Side-chain replacements in a nanobody against a RelE/ParE family toxin

The target was a bacterial type II toxin-antitoxin system RelE/ParE family toxin: MTRRVVFRPEAEDEVLEARRGYEERREGLGAEFASAVDAIVERIVTSPLAFPCTHGETRRAVLRRFPYAIYFRVLADGAIVVLALHGRQHPLRWQTRS

The starting nanobody, numbered sequentially along its chain, was: QVKLQQSGGGLVQPGGSLRLSCAASESISSARYLGWYRQAPGNQRELVATIYLSGNTQYADSVKGRFTISRDNAKNTVYLQMNNLEPGDTAVYYCNLGKSFVFAGKNEYWGQGTQVTVSS

The two are predicted to dock like this:
Amino acid sequence: MTRRVVFRPEAEDEVLEARRGYEERREGLGAEFASAVDAIVERIVTSPLAFPCTHGETRRAVLRRFPYAIYFRVLADGAIVVLALHGRQHPLRWQTRS
Amino acid sequence: QVKLQQSGGGLVQPGGSLRLSCAASESISSARYLGWYRQAPGNQRELVATIYLSGNTQYADSVKGRFTISRDNAKNTVYLQMNNLEPGDTAVYYCNLGKSFVFAGKNEYWGQGTQVTVSS
């Protein structure tokens, strides 16, 4: 089975904001963060059902070296929609995104 | 940006084999994904095979076991080996390269397409 990946605009913006913040802390750290996002998305696309649901059909994947999680859904056709990237604490804003 | 040059298509009888090639204008060693799509007239374009940076692969159910995607980083080339071809495999095949899963519209590149025709 093959899967395409689509980011919601809000999720793209959240990635940009976090990357910029890390780059301000240390040159190159933003690139490490972006690499970590791509790495977890690869794991999502290859085994999406291995990640637990947190609310309804929305699943959560935790980044390894950064205090962030990605929230996503698997569509009926198998595509992956990335809804949000938030700090691990309590990112409730994504619950209204589809 | 990245230019993808395709080759290797053509006309083949059912049961035959073809190998498609897609050469990139820059290094593919850090590409997050390399893939092959196909589109027959009147149909939507479908993802056929993908190879990821990790080396993991995925295939459409209709081609699994018959098609193999591979990459040669030294030659900046991705391949699609197509065995036991069927008339339903007739389509224009496109390779693509993604530098990142994020911002796909700015980080994804496409080859020009090559025709594969399977007929008796």

All structures and binding outcomes here are computed predictions, with no measurements behind them.

Phe103Asn, in the binder's CDR3, was predicted to come out level with the starting design, which remained the working design. The phenylalanine had rested against Glu12 and Leu16 on a target helix, whereas the asparagine made a backbone hydrogen bond to Glu12. The ring therefore seemed dispensable.

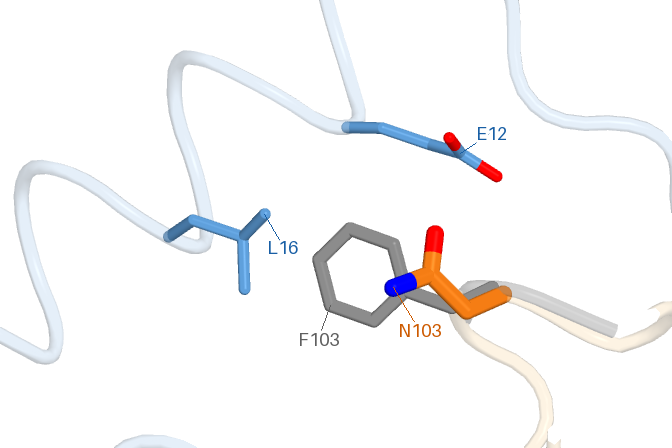
Phe103Asn beside target Glu12 and Leu16, with the old side chain gray, the new one orange and target residues blue. Only one of the repeated predictions is pictured each time, with dashes for its possible hydrogen bonds; only those that persist from model to model count as bonds in the text.

Compared with the working design, Arg32Phe + Gln58Asn showed a large loss of predicted affinity. In CDR1, Arg32 had formed a salt bridge with target Asp38 and a hydrogen bond to Ser35. In CDR2, Gln58 had lain against target Thr2 and bonded to the Val45 backbone. The variant could not be placed reliably, and either replacement might have been responsible.

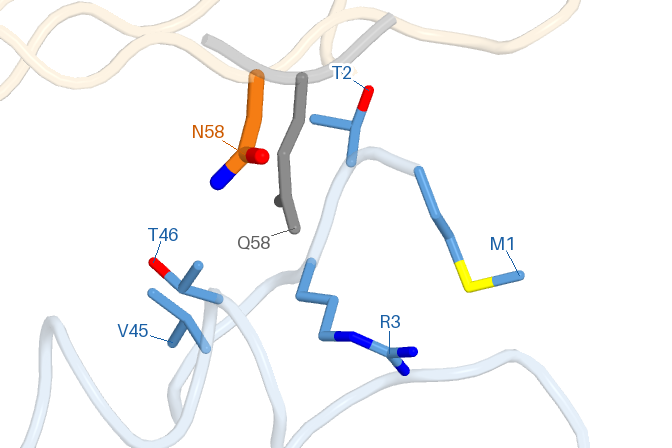
Gln58Asn with target Met1, Thr2, Arg3, Val45 and Thr46.

In terms of modelled binding, Arg32Glu + Asn56Thr was an improvement, and it became the working design. The contacts did not explain this. Glu32 still touched target Asp38, but traded the salt bridge for like charges nearby at Asp38 and Glu42. Thr56 in CDR2, like the asparagine, only grazed target Glu42 and Thr46, and binder Gln58 lost its bond to target Val45.

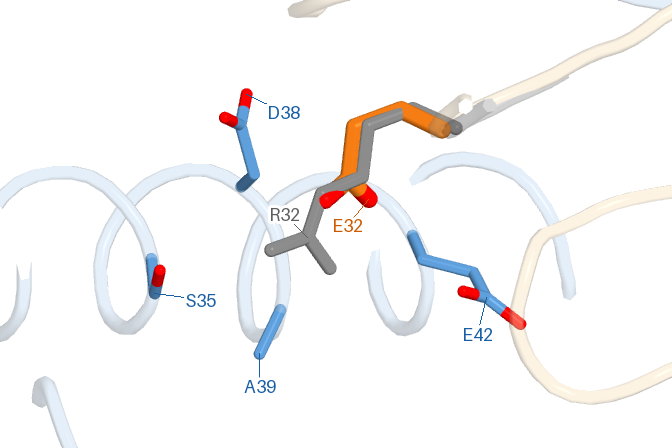
Arg32Glu with target Ser35, Asp38 and Glu42.

In the model, Glu32His + Tyr59Gly appeared to leave the binder worse at binding. His32 stayed against target Asp38 without the charge repulsion, and CDR2 position 59 hardly reached target Met1 and Thr2 with either residue. Neighbouring Gln58, however, lost its packing and hydrogen bond with target Met1. Glycine may have loosened that stretch, though the replacements were not separated.

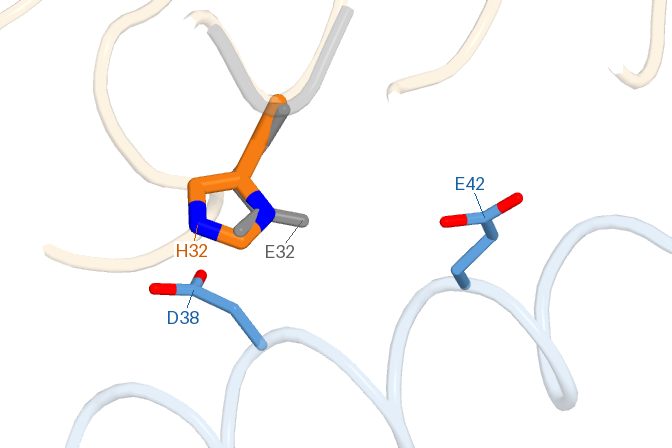
Glu32His with target Asp38 and Glu42.

With Glu32Arg + Phe103Gln, the binder was predicted to grip the target better, and both were carried forward. Arginine recovered its links to target Asp38 and Ser35, a natural fit for an acidic helix face, while Gln103 lay against Glu12 and Leu16 as the ring had. Binder Leu47 and Ser54 gained backbone hydrogen bonds to target Thr2 and Glu42, respectively, and Thr56 settled against Thr46. The credit belonged to the pair.

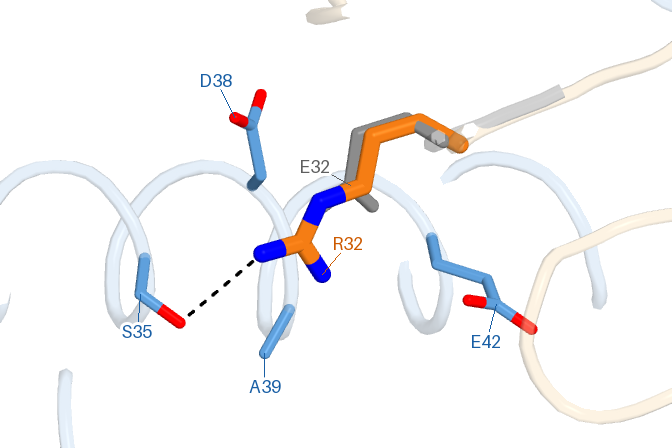
Glu32Arg with target Ser35, Asp38 and Glu42.

Introducing Arg32Phe alone sharply lowered predicted binding. No trustworthy complex emerged once the bonds to target Asp38 and Ser35 were removed. Since the glutamate variant had done well without that salt bridge, the trouble was probably also a bulky, nonpolar ring at a polar site.

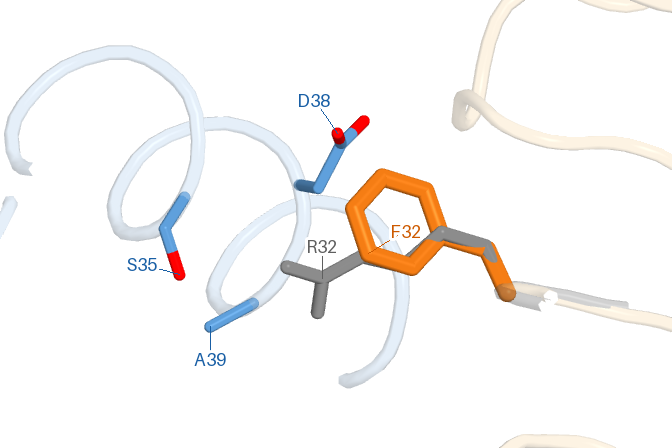
Arg32Phe, laid onto the earlier design's pose, with target Ser35 and Asp38.

Thr56Lys was expected to finish far behind the working design. Threonine had fitted against target Thr46, and with lysine the binder's placement became uncertain. A positive charge near target Glu42 might look attractive, but this spot may have room only for shorter side chains such as threonine or asparagine.

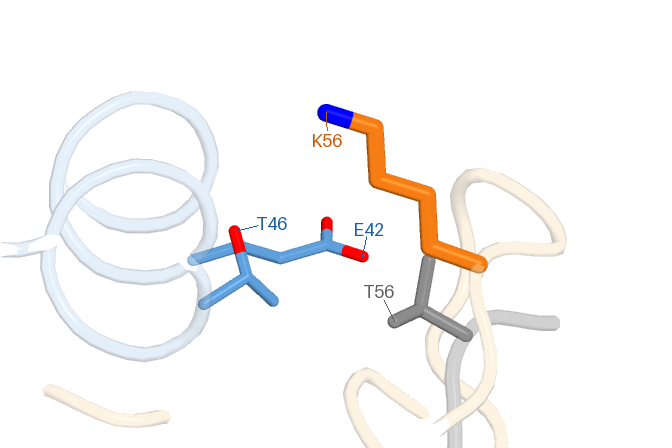
Thr56Lys with target Glu42 and Thr46.

Relative to the working design, Tyr52Arg showed a steep fall in computed affinity. This CDR2 tyrosine had covered Glu42, Val45 and Thr46 on the target helix, and the variant had no dependable binding orientation. A flexible, charged chain was presumably a poor substitute for a flat ring over those carbon-rich surfaces.

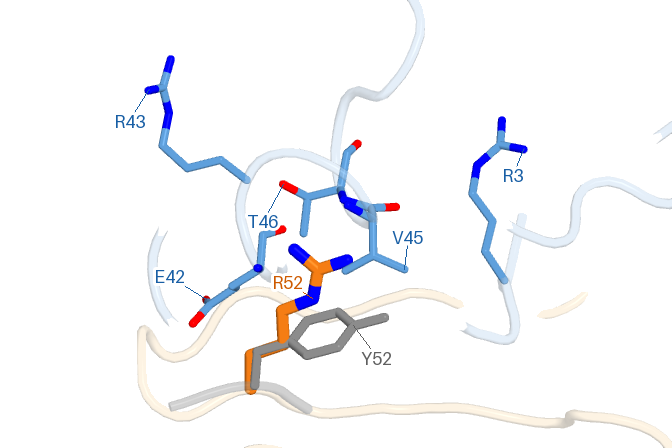
Tyr52Arg, laid onto the earlier design's pose, with target Glu42, Val45 and Thr46.

For predicted binding, Ser100Tyr was a long step backward. The CDR3 serine had hydrogen-bonded to target Asp38, which the tyrosine scarcely touched, and framework Leu47 lost its bond to target Thr2. Tyrosine also carries a hydroxyl, but likely held it too far from the backbone to do the same job.

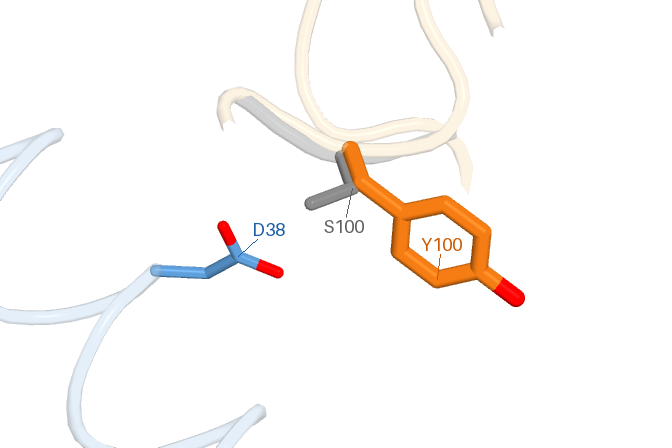
Ser100Tyr with target Asp38.

Tyr52Phe appeared to make the modelled binder better at binding and joined the working design. The ring still covered target Glu42, Val45 and Thr46, while binder Gln58 and framework Asp61 gained hydrogen bonds to the backbones of target Arg3 and Met1, respectively. Removing the hydroxyl may have let the binder sit more snugly against the target's N-terminal loop.

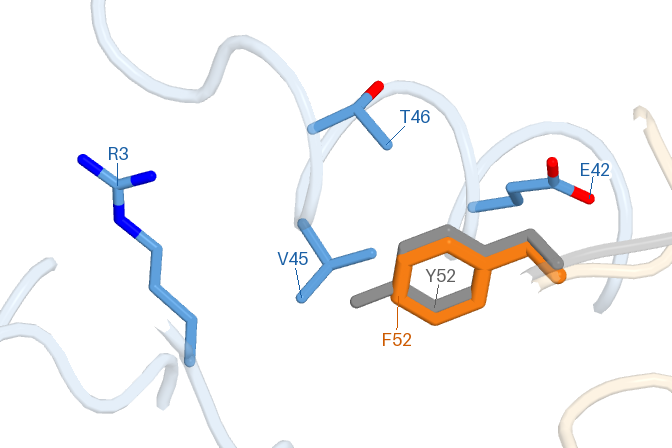
Tyr52Phe with target Arg3, Glu42, Val45 and Thr46.

With Phe52Ile + Val102Lys, the predicted grip was much worse. The variant gave up the ring at position 52 and put a charge where CDR3 Val102 had nestled against target Phe7 and Val15. No convincing complex was found. Burying lysine in a hydrophobic patch is usually costly, but the loss could not be assigned to either replacement.

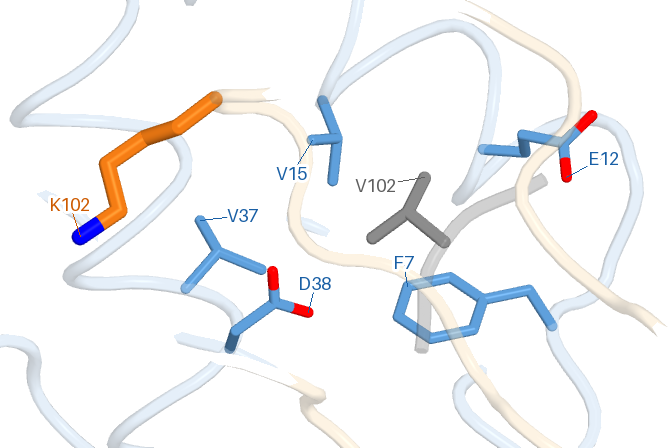
Val102Lys, laid onto the earlier design's pose, with target Phe7, Val15 and Val37.

Introducing Ser54Glu raised predicted binding, and it was kept. This CDR2 position retained its backbone hydrogen bond to target Glu42, while the serine's side-chain bond gave way to packing against the same residue. An acid beside an acid would ordinarily be unfavourable, and the contacts offered no clear reason for the gain.

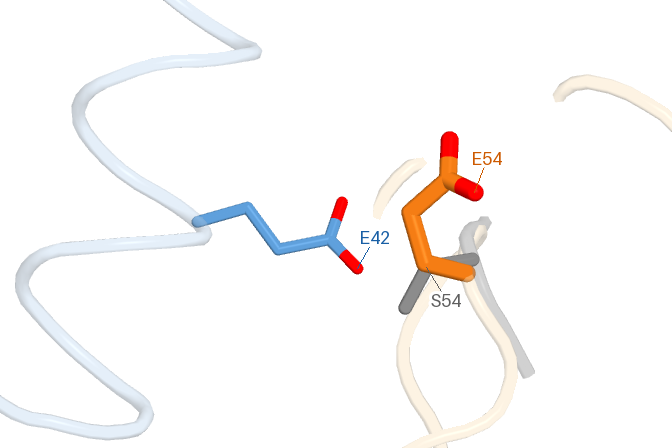
Ser54Glu with target Glu42.

Glu54Met was predicted to come out behind the working design. Methionine made the same kinds of contact with target Glu42, but binder Leu47 lost its hydrogen bond to target Thr2, and Phe52 lost touch with Thr46. A side chain of similar length was apparently not enough, suggesting that polarity mattered.

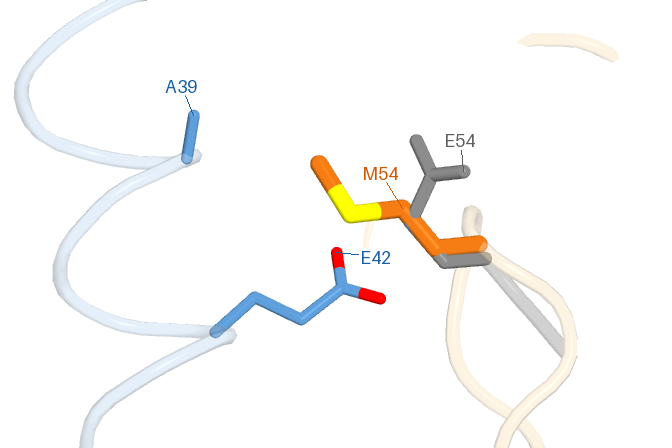
Glu54Met with target Ala39 and Glu42.

Against the working design, Gln58Asn alone showed a heavy loss of modelled affinity. Glutamine had lain along target Thr2 and bonded to the backbones of Arg3 and Val45, tying the N-terminal loop to the helix. Asparagine, one carbon shorter, merely brushed Met1 and Thr2, and the Leu47 bond to target Thr2 and Phe52 contact with Thr46 also went. The amide probably needed glutamine's reach.

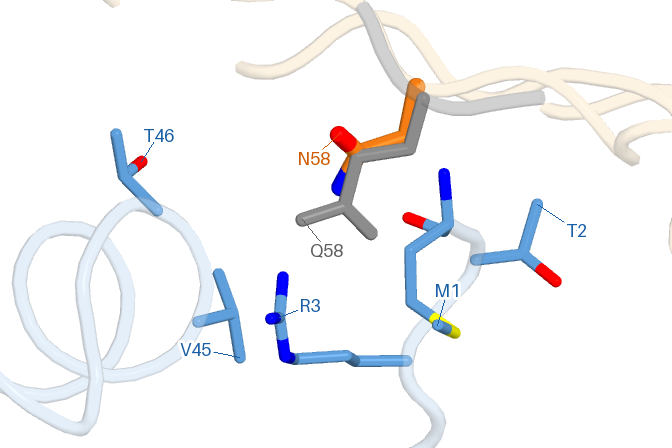
Gln58Asn with target Thr2, Arg3 and Val45.

In terms of computed binding, Lys99Gly was a major setback. This CDR3 lysine had made only marginal contact with target Asp38, yet the variant could not be positioned with confidence. Direct contacts did not account for that; glycine may have made the loop too flexible, or the charge may have helped from a distance.

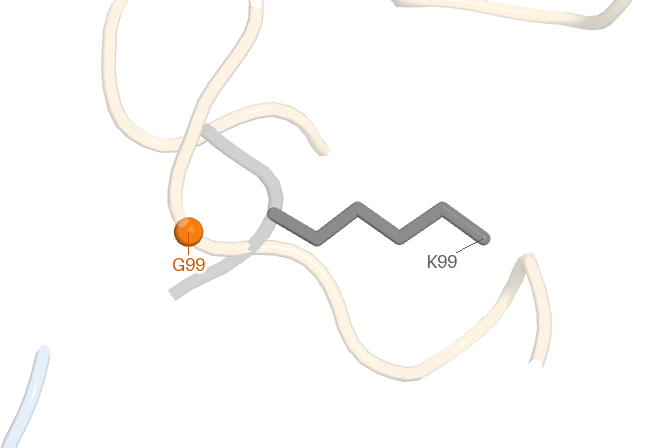
Lys99Gly, laid onto the earlier design's pose, with no target residue near enough to be drawn.

In the model, Phe52Tyr + Gln103Phe left the binder far worse at binding. Both restored starting residues. Tyr52 covered the same target residues as before, while Phe103 lay against target Glu12 and Leu16 without glutamine's backbone bond to Glu12. Binder Glu54 now had its charge close to target Glu42, hinting that its benefit depended on the surrounding residues.

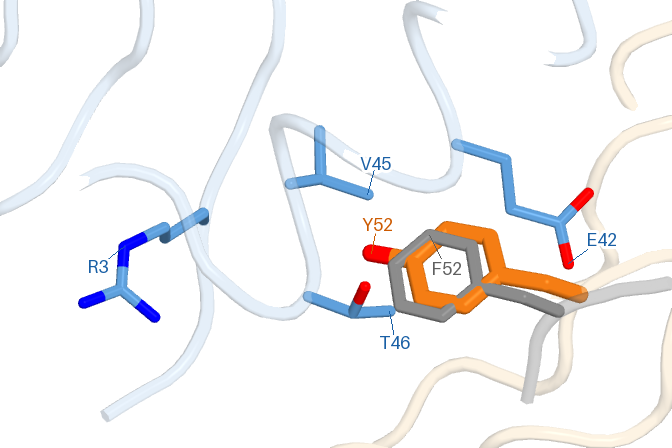
Phe52Tyr with target Arg3, Glu42, Val45 and Thr46.

With Val102Ile, the binder was expected to grip about the same, and valine stayed. Isoleucine kept the contact with target Val15 but exchanged Phe7 for Ala34 and Val37. The hydrophobic patch seemed to accept either branched side chain.

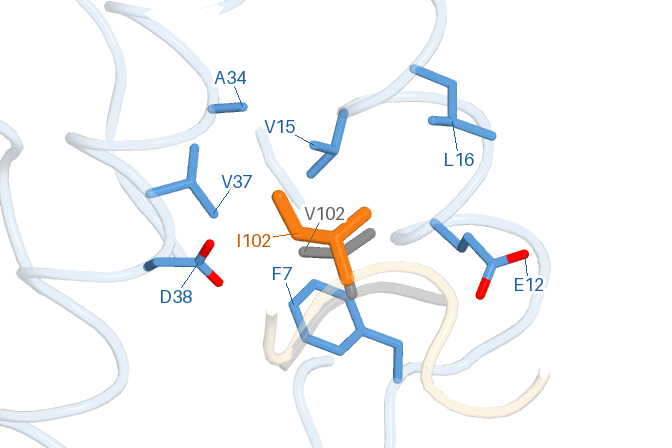
Val102Ile with target Phe7, Val15, Ala34 and Val37.

Introducing Glu54Leu greatly lowered predicted binding. Leucine kept the backbone bond and packing with target Glu42, but binder Phe52 again lost contact with target Thr46. That change seemed small for such a drop, although, together with methionine, the result suggested that this position disfavoured hydrophobic side chains.

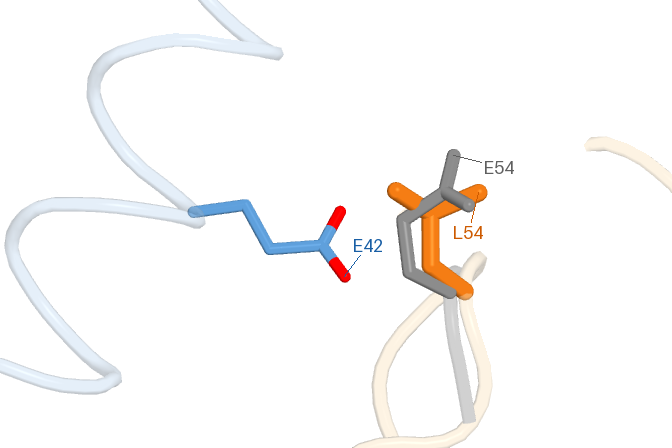
Glu54Leu with target Glu42.

The best design overall carried Tyr52Phe + Ser54Glu + Asn56Thr + Phe103Gln. It was predicted to bind far better than the starting nanobody, with a confidently modelled interface.

Its sequence was: QVKLQQSGGGLVQPGGSLRLSCAASESISSARYLGWYRQAPGNQRELVATIFLEGTTQYADSVKGRFTISRDNAKNTVYLQMNNLEPGDTAVYYCNLGKSFVQAGKNEYWGQGTQVTVSS

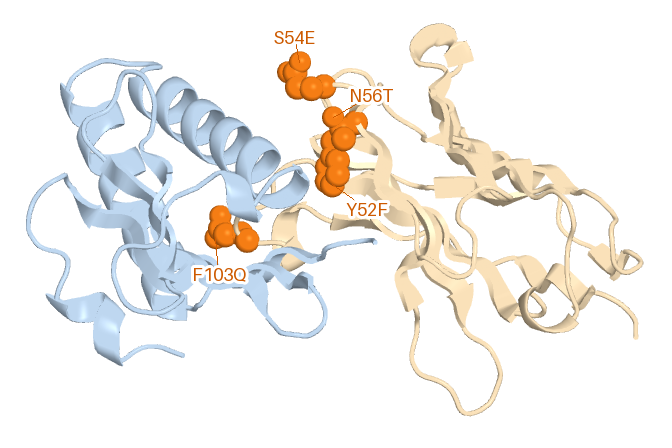
The whole final complex, with the target pale blue, the binder pale orange and side chains that differ from the start as orange spheres.

The predictions favoured a binder that followed the target helix from Ser35 to Thr46 while holding the N-terminal loop. Around target Asp38, they favoured a small hydrogen-bonding residue at binder position 100 and a polar one at 32, where arginine supplied a salt bridge. Along target Glu42, Val45 and Thr46, they preferred phenylalanine at 52, a polar residue at 54, with glutamate best, and a compact one such as threonine at 56. Target Met1 to Arg3 were held by a full-length glutamine at binder position 58, supported by hydrogen bonds from Leu47, Tyr59 and Asp61.

In the binder's CDR3, Phe101, never replaced, lay against target Val5, Asp38, Val41 and Glu42. Valine or isoleucine suited position 102 by target Val15, and glutamine served at 103 by Glu12 and Leu16. The predictions argued against phenylalanine at 32, tyrosine at 100, methionine or leucine at 54, a shortened amide at 58 and glycine at 99. They also disfavoured long, positive side chains at 52 and 56, however inviting the target's nearby acidic residues looked.